The site on Trichinella glutaredoxin-C8 poses a mixed chemical problem. Its helices put charged side chains next to aromatic ones, and an adjoining loop offers both hydrophobic groups and polar backbone. A binder, here a nanobody, has to cover the greasy parts without leaving buried polar groups unpaired.

Target sequence: MSEMARQFILETVQKYPVAVFSKLTCPYCTRVKEMFNFYELPKEKYTIVELDGRPDEELLKEVFQNITGARTVPRIFINGKCIGGCDNMTKLHQSGELGRMLEELGLLTCYFAISFNFTN

Starting nanobody: QLQLVETGGGLVKPGGSLRLSCVVSGFTITVFWFAWVRQAPGKELEWVSTITVLSGETYYEDSVRGRFTISTDNAKNTLYLQMSSLKPEDTAVYYCARVVRRGNFLLLARGPWGQGTQVTVSS

In silico complex, binder last:
């Protein structure tokens, strides 16, 4: 029954400010995990759920389709909200919006600001 | 684990050229932001140039614009800084570093760092 799968997903994304649903065999999932590792998120604020070999994998994907509009991995949640997959995260990273979101959550503890002039 | 190794520095006369290399291991560079930064003796760390490897967009500090070129070779997982028209004020230890963008600012990672490569511009 998909109610247990739905509850698992909702509990996971509420507990962790950053949650990634992933498969070890997926190159896009690997890229997403590398990108989050680049930000050096605190371990207690970041979780990865690997779907590989789980008996409930298809149920989890059905819930992803229902609550996010897509059943594919990676499925990425920040502050309880789905931001999409690898392409969506990459756009947020490139624009600086991902960094802003993570900083607002207090997750960029391993960094310091330097002066930077994009336009002038 | 992430490692950054800078090479290519040396002693050069004013007006000369050098190409710095930064070999990155432990990460594939194509989805990340990297920067060259430099530190002259007794001075604060200064940002020099940044590349967004995926899009190929490049950014330069005003004093080096037009003289320095940042680039990558993704197959070799390597960043470059081509330096031309070198001036004595370019004398510093140069580091490549991981950065993240936050709006219009860069956040520089606390580590890990390489040892850097010394550039000395002197007659």
């Amino acid at each position: 029954m998909s109610e247990m799968a739905r509850q698992f997903i909702l509990e996971t994304v509420q507990k962790y400010p950053v949650a990634v649903f992933s498969k070890l065999t997926c190159p896009y999932c690997t890229r997403v995990k590398e990108m989050f590792n680049f930000y050096e998120l605190p371990k207690e604020k970041y979780t990865i759920v690997e779907l590989d070999g789980r008996p409930d994998e298809e149920l989890l994907k059905e819930v992803f389709q229902n609550i996010t509009g897509a059943r594919t991995v990676p499925r990425i949640f920040i502050n309880g909200k789905c931001i999409g997959g690898c392409d969506n995260m990459t756009k947020l990273h490139q624009s600086g919006e991902l960094g802003r979101m993570l900083e607002e959550l207090g997750l960029l503890t391993c960094y310091f600001a330097i002066s930077f002039n994009f336009t002038n | 684990q992430l490692q950054l190794v800078e090479t290519g520095g040396g002693l050069v006369k004013p007006g000369g050229s050098l190409r710095l290399s930064c070999v990155v291991s432990g990460f594939t560079i194509t989805v990340f932001w990297f920067a060259w930064v430099r530190q002259a003796p007794g001075k604060e760390l200064e940002w020099v140039s940044t590349i967004t490897v995926l899009s190929g967009e490049t950014y330069y500090e005003d004093s080096v614009r037009g003289r320095f070129t940042i680039s990558t070779d993704n197959a070799k997982n390597t960043l470059y800084l081509q330096m031309s028209s070198l001036k004595p004020e370019d004398t510093a230890v140069y580091y490549c570093a991981r950065v993240v963008r936050r709006g219009n600012f860069l956040l520089l990672a606390r580590g890990p760092w390489g040892q850097g490569t010394q550039v000395t511009v002197s007659s």

Every effect below comes from a model's assessment of a predicted interface, so structures and outcomes are computed, not measured. Numbering runs sequentially along each chain rather than by an antibody scheme, and residues are the nanobody's unless labelled as the target's. Each round is compared with the baseline, the best design so far.

## Round 1: Y59H, R98K

This pair gives a large predicted gain and becomes the baseline. In CDR3, K98 keeps arginine's salt bridge to target E40 and adds hydrogen bonds to target Y111 and the backbone of target F38. In CDR2, H59 still meets target F118 but gives up target F116. A better polar fit for lysine is plausible, though the two substitutions cannot be separated.

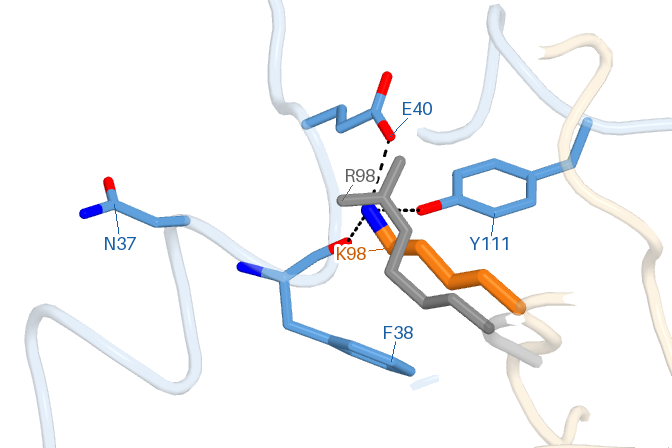
R98K beside target F38, E40 and Y111, with the old side chain gray, the new one orange and target residues blue. In every panel, a dashed line is a polar contact in that particular model; a bond that most other predictions lack is treated as absent in the text.

## Round 2: K98R, R110S

These CDR3 substitutions are predicted to diminish binding sharply. R98 retains lysine's polar contacts, while S110 keeps the backbone pairing with target C110 but no longer lies against target C110 and Y111. That lost coverage may matter in this background.

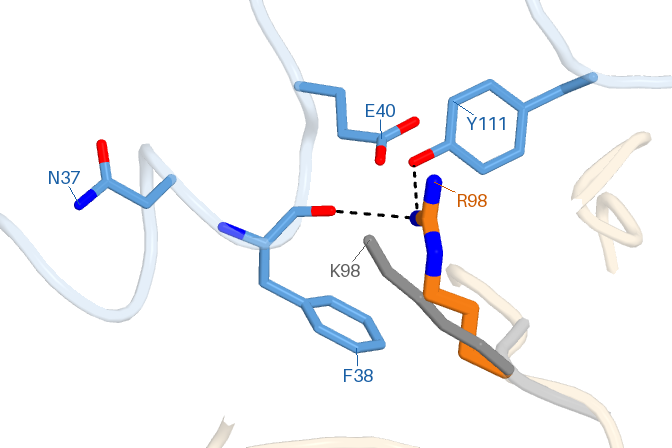
K98R with target F38, E40 and Y111.

## Round 3: T30R, V100I, R102V

The variant outperforms the baseline in silico, and all three substitutions carry forward. In CDR3, I100 extends valine's contact with target F38, Y39 and Y111 to target L108, perhaps filling this hydrophobic patch better. V102 stays against the target helix despite losing the salt bridge to target E103. Position 30, in CDR1, has no consistent partner before or after.

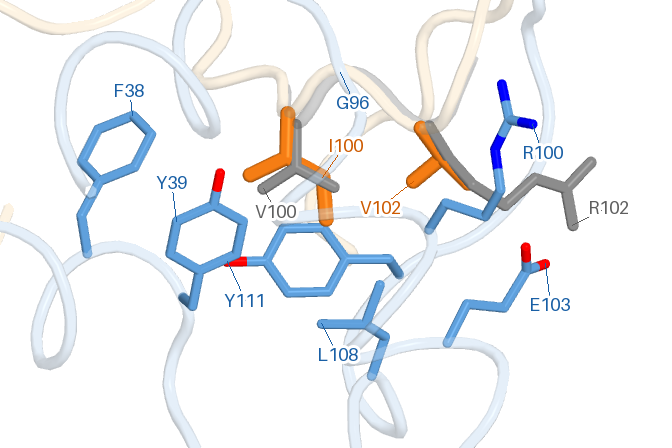
V100I and R102V among target F38, Y39, E103, L108 and Y111.

## Round 4: R101G, V102I, G111H

This combination is expected to be a much weaker binder. R101 hydrogen-bonds to the backbone of target Q94 and S95 and rests against target G96 and F118, whereas glycine only grazes the surface. Contacts at nanobody positions 102 and 111 are unchanged, so the missing arginine is the likeliest cause.

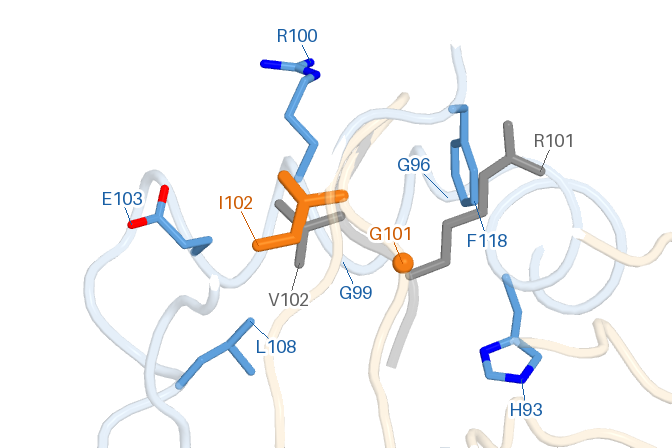
R101G and V102I near target G96, G99, E103 and F118.

## Round 5: K98R, V102I

The result is a predicted loss. R98 preserves the polar network but sits less closely against target Y111, and I102 reaches target L108. In CDR1, F27 and F32 shed helix contacts, while R30 pairs with target E34 but approaches the like charge of target R31. No single cause stands out.

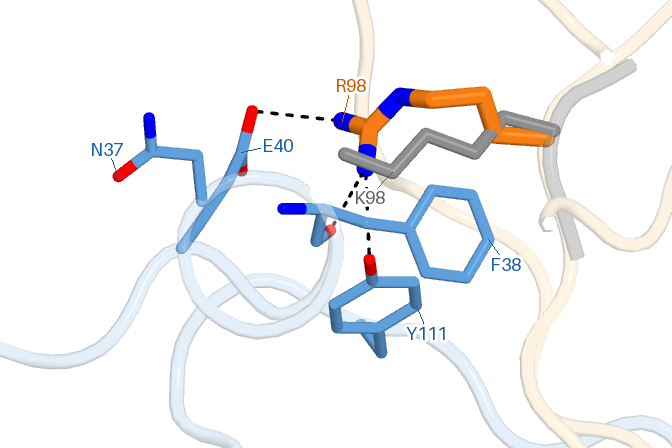
K98R alongside target N37, F38, E40 and Y111.

## Round 6: F27Y, V31I, K98Y

Together these underperform in silico. Y98 replaces the salt bridge to target E40 with a hydrogen bond and drops lysine's other polar links, which may be the cost. In CDR1, Y27 leaves target F38 and hydrogen-bonds to target N37, while I31 adds contact with target R31 and M35.

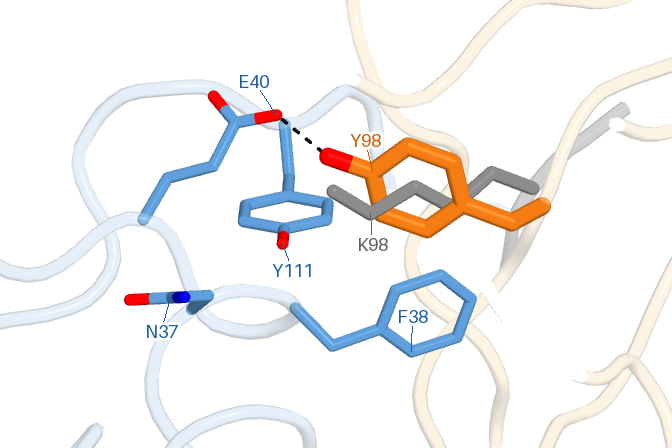
K98Y facing target F38, E40 and Y111.

## Round 7: V31Y, H59Y, F105R

These substitutions are predicted to boost binding, and they join the baseline. Y31 lies along target R31, hydrogen-bonds to it and adds a backbone bond to target Q94. In CDR3, R105 trades phenylalanine's contact with target N117 for a salt bridge to target E103. Either polar addition could help, while Y59 touches the same target rings as histidine does in the preceding baseline.

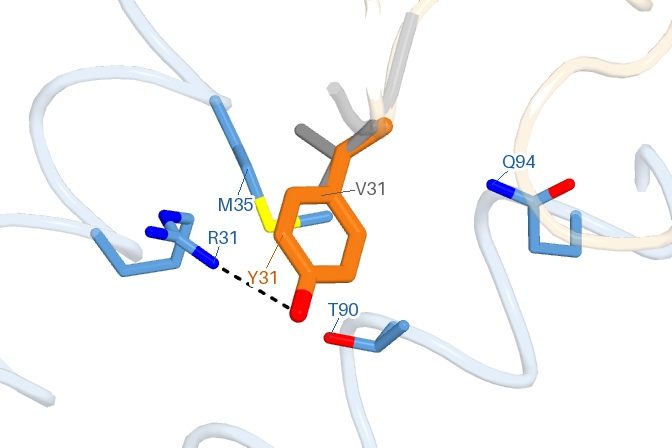
V31Y near target R31, M35 and Q94.

## Round 8: I100F, A109I

The modelled interaction gets weaker. F100 loses isoleucine's contact with target Y111, and I109 only brushes that ring, where alanine sits snugly. Both larger side chains seem to fit poorly around it.

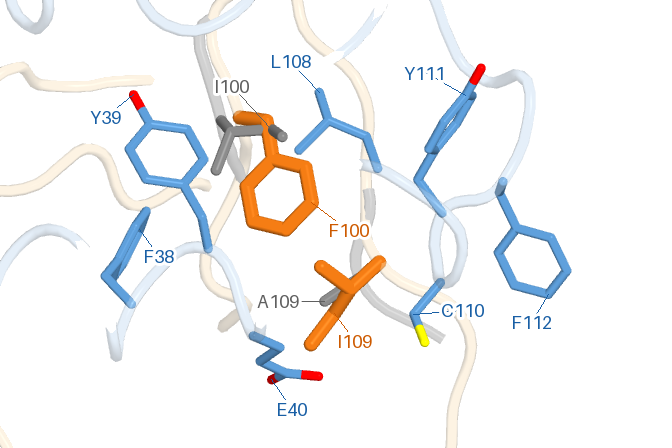
I100F and A109I around target F38, Y39, C110 and Y111.

## Round 9: T28S, F32M, R110S

Predicted binding is essentially unchanged, so the baseline stays. In CDR1, position 28 is peripheral either way, and M32 keeps target E34 and F38 but loses target M35. S110 gives up arginine's packing yet preserves the backbone pairing with target C110, which may suffice here.

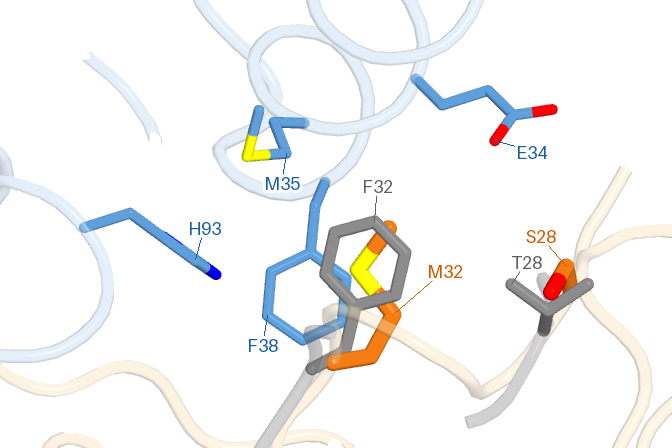
F32M and T28S by target E34, M35 and F38.

## Round 10: F32M, F34L, L108M

This set performs about level in silico and is not kept. M32 touches only target F38, and L34, also in CDR1, loses that ring, although W33 gains it and may compensate. In CDR3, M108 reproduces leucine's contacts with target F112 and I114.

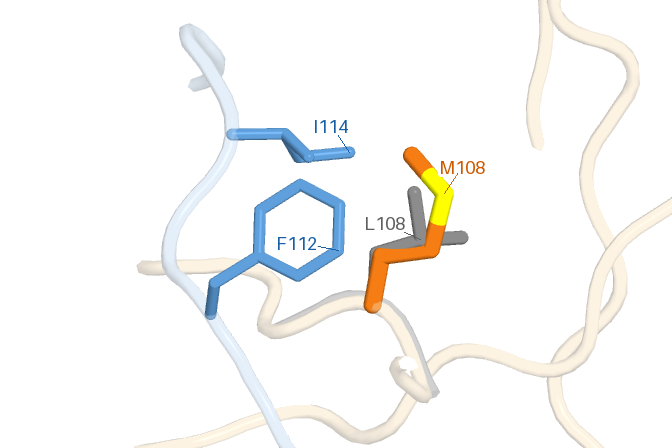
L108M against target F112 and I114.

## Round 11: F32M, K98R, R110S

The modelled interaction hardly changes, and the baseline holds. M32 matches phenylalanine's partners, R98 keeps the salt bridge to target E40, and S110 stays paired with the backbone of target C110. K98R and R110S give a large predicted loss in round 2, so their effect appears to depend on background, for reasons the contacts leave unclear.

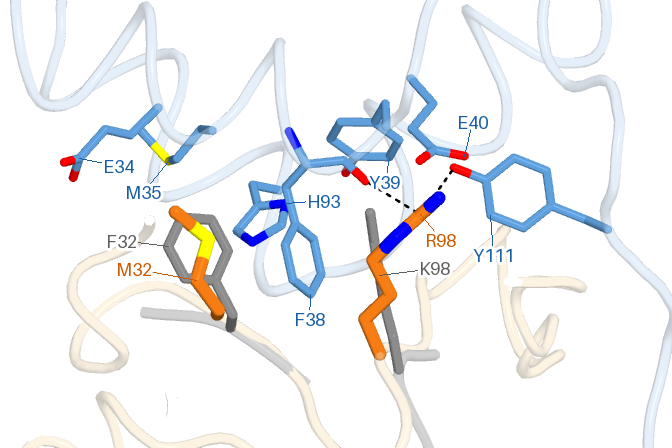
K98R and F32M with target E34, M35, F38, E40 and Y111.

## Round 12: I100V, L107P

A weaker binder is expected from this pair. V100 no longer reaches target L108. P107 shifts from target Y111, F112 and A113 toward target I114, F116 and F118, and its CDR3 neighbors lose their backbone hydrogen bonds to the target. Proline probably disturbs how the two strands line up.

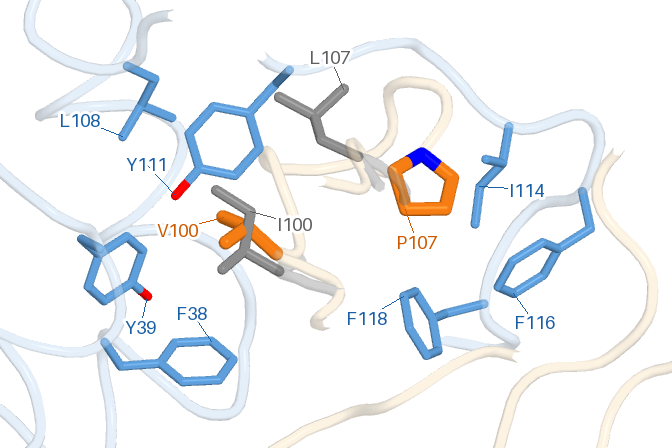
L107P and I100V amid target F38, L108, Y111, I114 and F116.

## Round 13: L106F, L108N

The modelled interaction gets stronger, making this the baseline. F106 gives up a backbone bond to target I114 but spans target F116 and F118, plausibly a good aromatic match. N108, though polar, keeps leucine's contacts, including the backbone pairing with target F112. W33 also moves from target F118 to target F38 and Y39, so the benefit may be partly indirect.

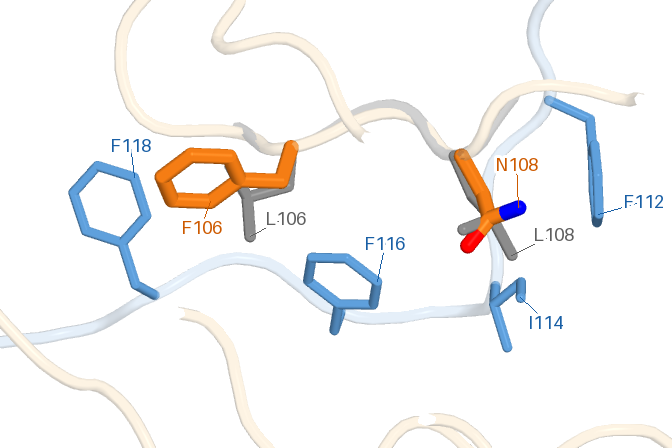
L108N and L106F along target F112, I114, F116 and F118.

## Round 14: Y31S, A109W

This variant underperforms the baseline in silico. S31 loses tyrosine's contact with target R31 and the backbone bond to target Q94. W109 touches more than alanine does, adding target E40 and C110, but W33 leaves target F38 and Y39. The added bulk apparently does not offset these losses.

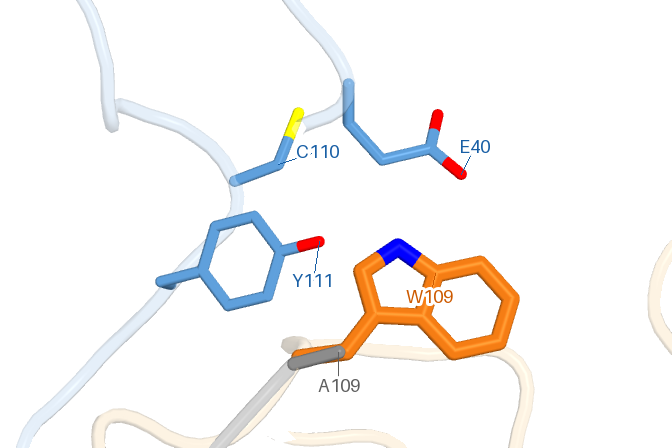
A109W beside target E40, C110 and Y111.

## Round 15: K98A, V102A

The double alanine substitution is predicted to diminish binding. A98 still touches target F38 but cannot supply lysine's salt bridge or hydrogen bonds, and A102 falls short of target E103. Either truncation could contribute.

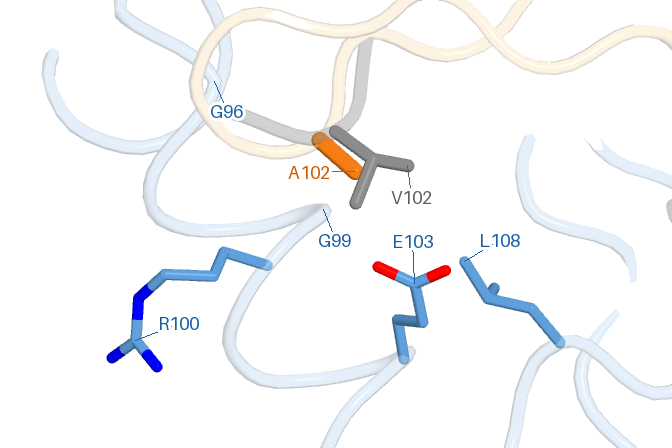
V102A near target G99, R100 and E103.

## Round 16: F32M, N108D, R110S

These three produce a predicted loss. M32 gives up target M35 and H93, D108 switches its backbone bond from target F112 to target I114, and S110 comes away from target C110. F32M and R110S are tolerated together in earlier backgrounds, which casts suspicion on placing aspartate's charge beside hydrophobic residues.

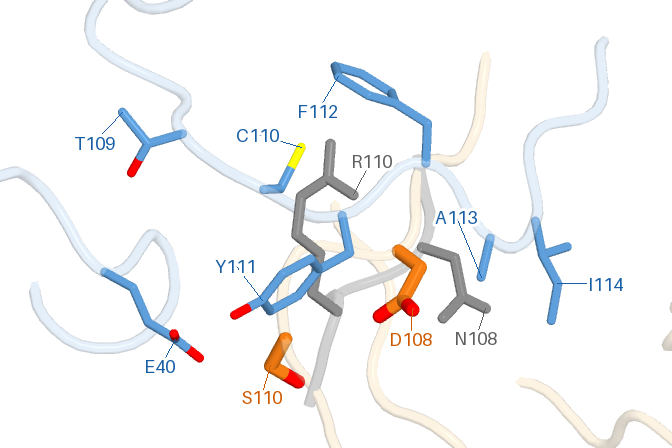
N108D and R110S along target C110, Y111, F112 and I114.

## Round 17: K98Q, N108F

This design is expected to bind more weakly. Q98 keeps lysine's hydrogen bonds but has no charge to pair with target E40. F108 makes the same contacts as asparagine, so the salt bridge is the leading explanation, though W33 also loses target F38 and Y39.

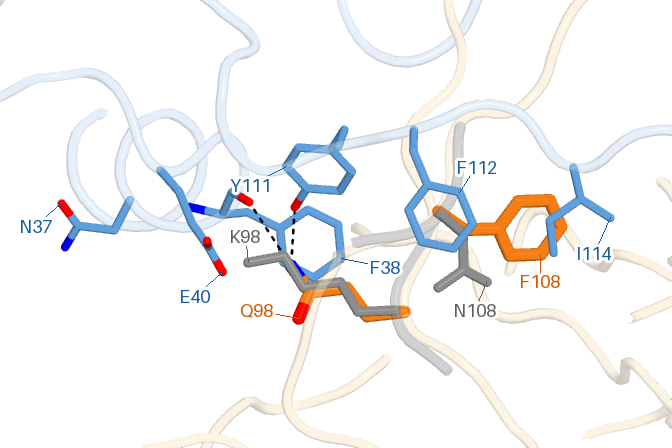
K98Q and N108F with target F38, E40, Y111, F112 and I114.

## Round 18: K98R, V102L, R105K

The predicted loss from these substitutions is large. K105 keeps its charge but loses the salt bridge to target E103, merely skimming the target loop. R98 drops the hydrogen bond to target Y111, while L102 adds contact with target L108. Reach and geometry seem to matter even when charge is conserved.

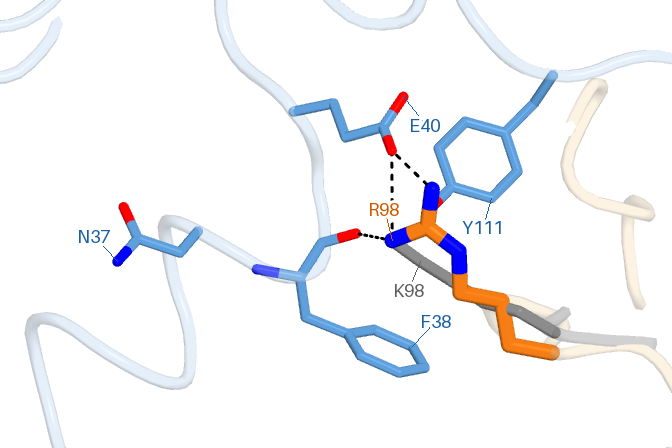
K98R next to target F38, E40 and Y111.

## The overall best design

The round 13 design is the best of the series and far outperforms the start in silico. It carries T30R, V31Y, R98K, V100I, R102V, F105R, L106F and L108N.

Final sequence: QLQLVETGGGLVKPGGSLRLSCVVSGFTIRYFWFAWVRQAPGKELEWVSTITVLSGETYYEDSVRGRFTISTDNAKNTLYLQMSSLKPEDTAVYYCAKVIRVGNRFLNARGPWGQGTQVTVSS

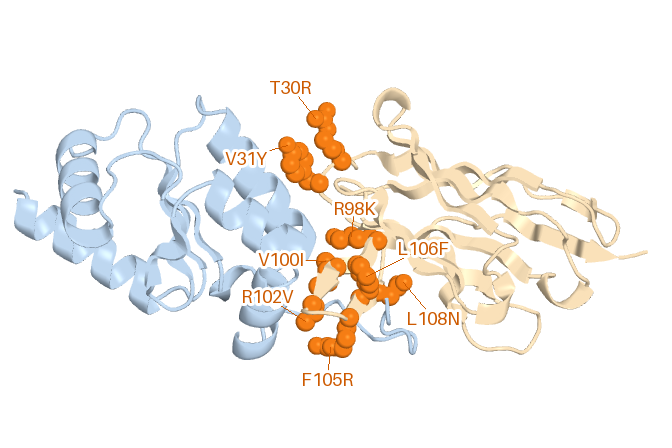
The final complex, with the target pale blue, the nanobody pale orange and side chains that differ from the start as orange spheres.

## What this target wants

Every round changes several residues, so preferences at single positions are inferences. The predictions favor an interface carried by CDR3, with lysine at 98 for target E40 and isoleucine at 100 for the patch around target F38 and Y111. They also favor arginine at 101 for the backbone of target Q94 and S95, a compact valine at 102, and arginine at 105 for target E103. Aromatics suit 31, against target R31, and 106, against target F116 and F118.

At 108 and 110, backbone pairing with the target loop appears more important than a particular side chain, and 32 can accept methionine. The predictions argue against removing the charge at 98, stripping the side chain from 101, putting proline at 107 or aspartate at 108, and enlarging A109. Even arginine at 98 appears only in variants that tie or underperform in silico.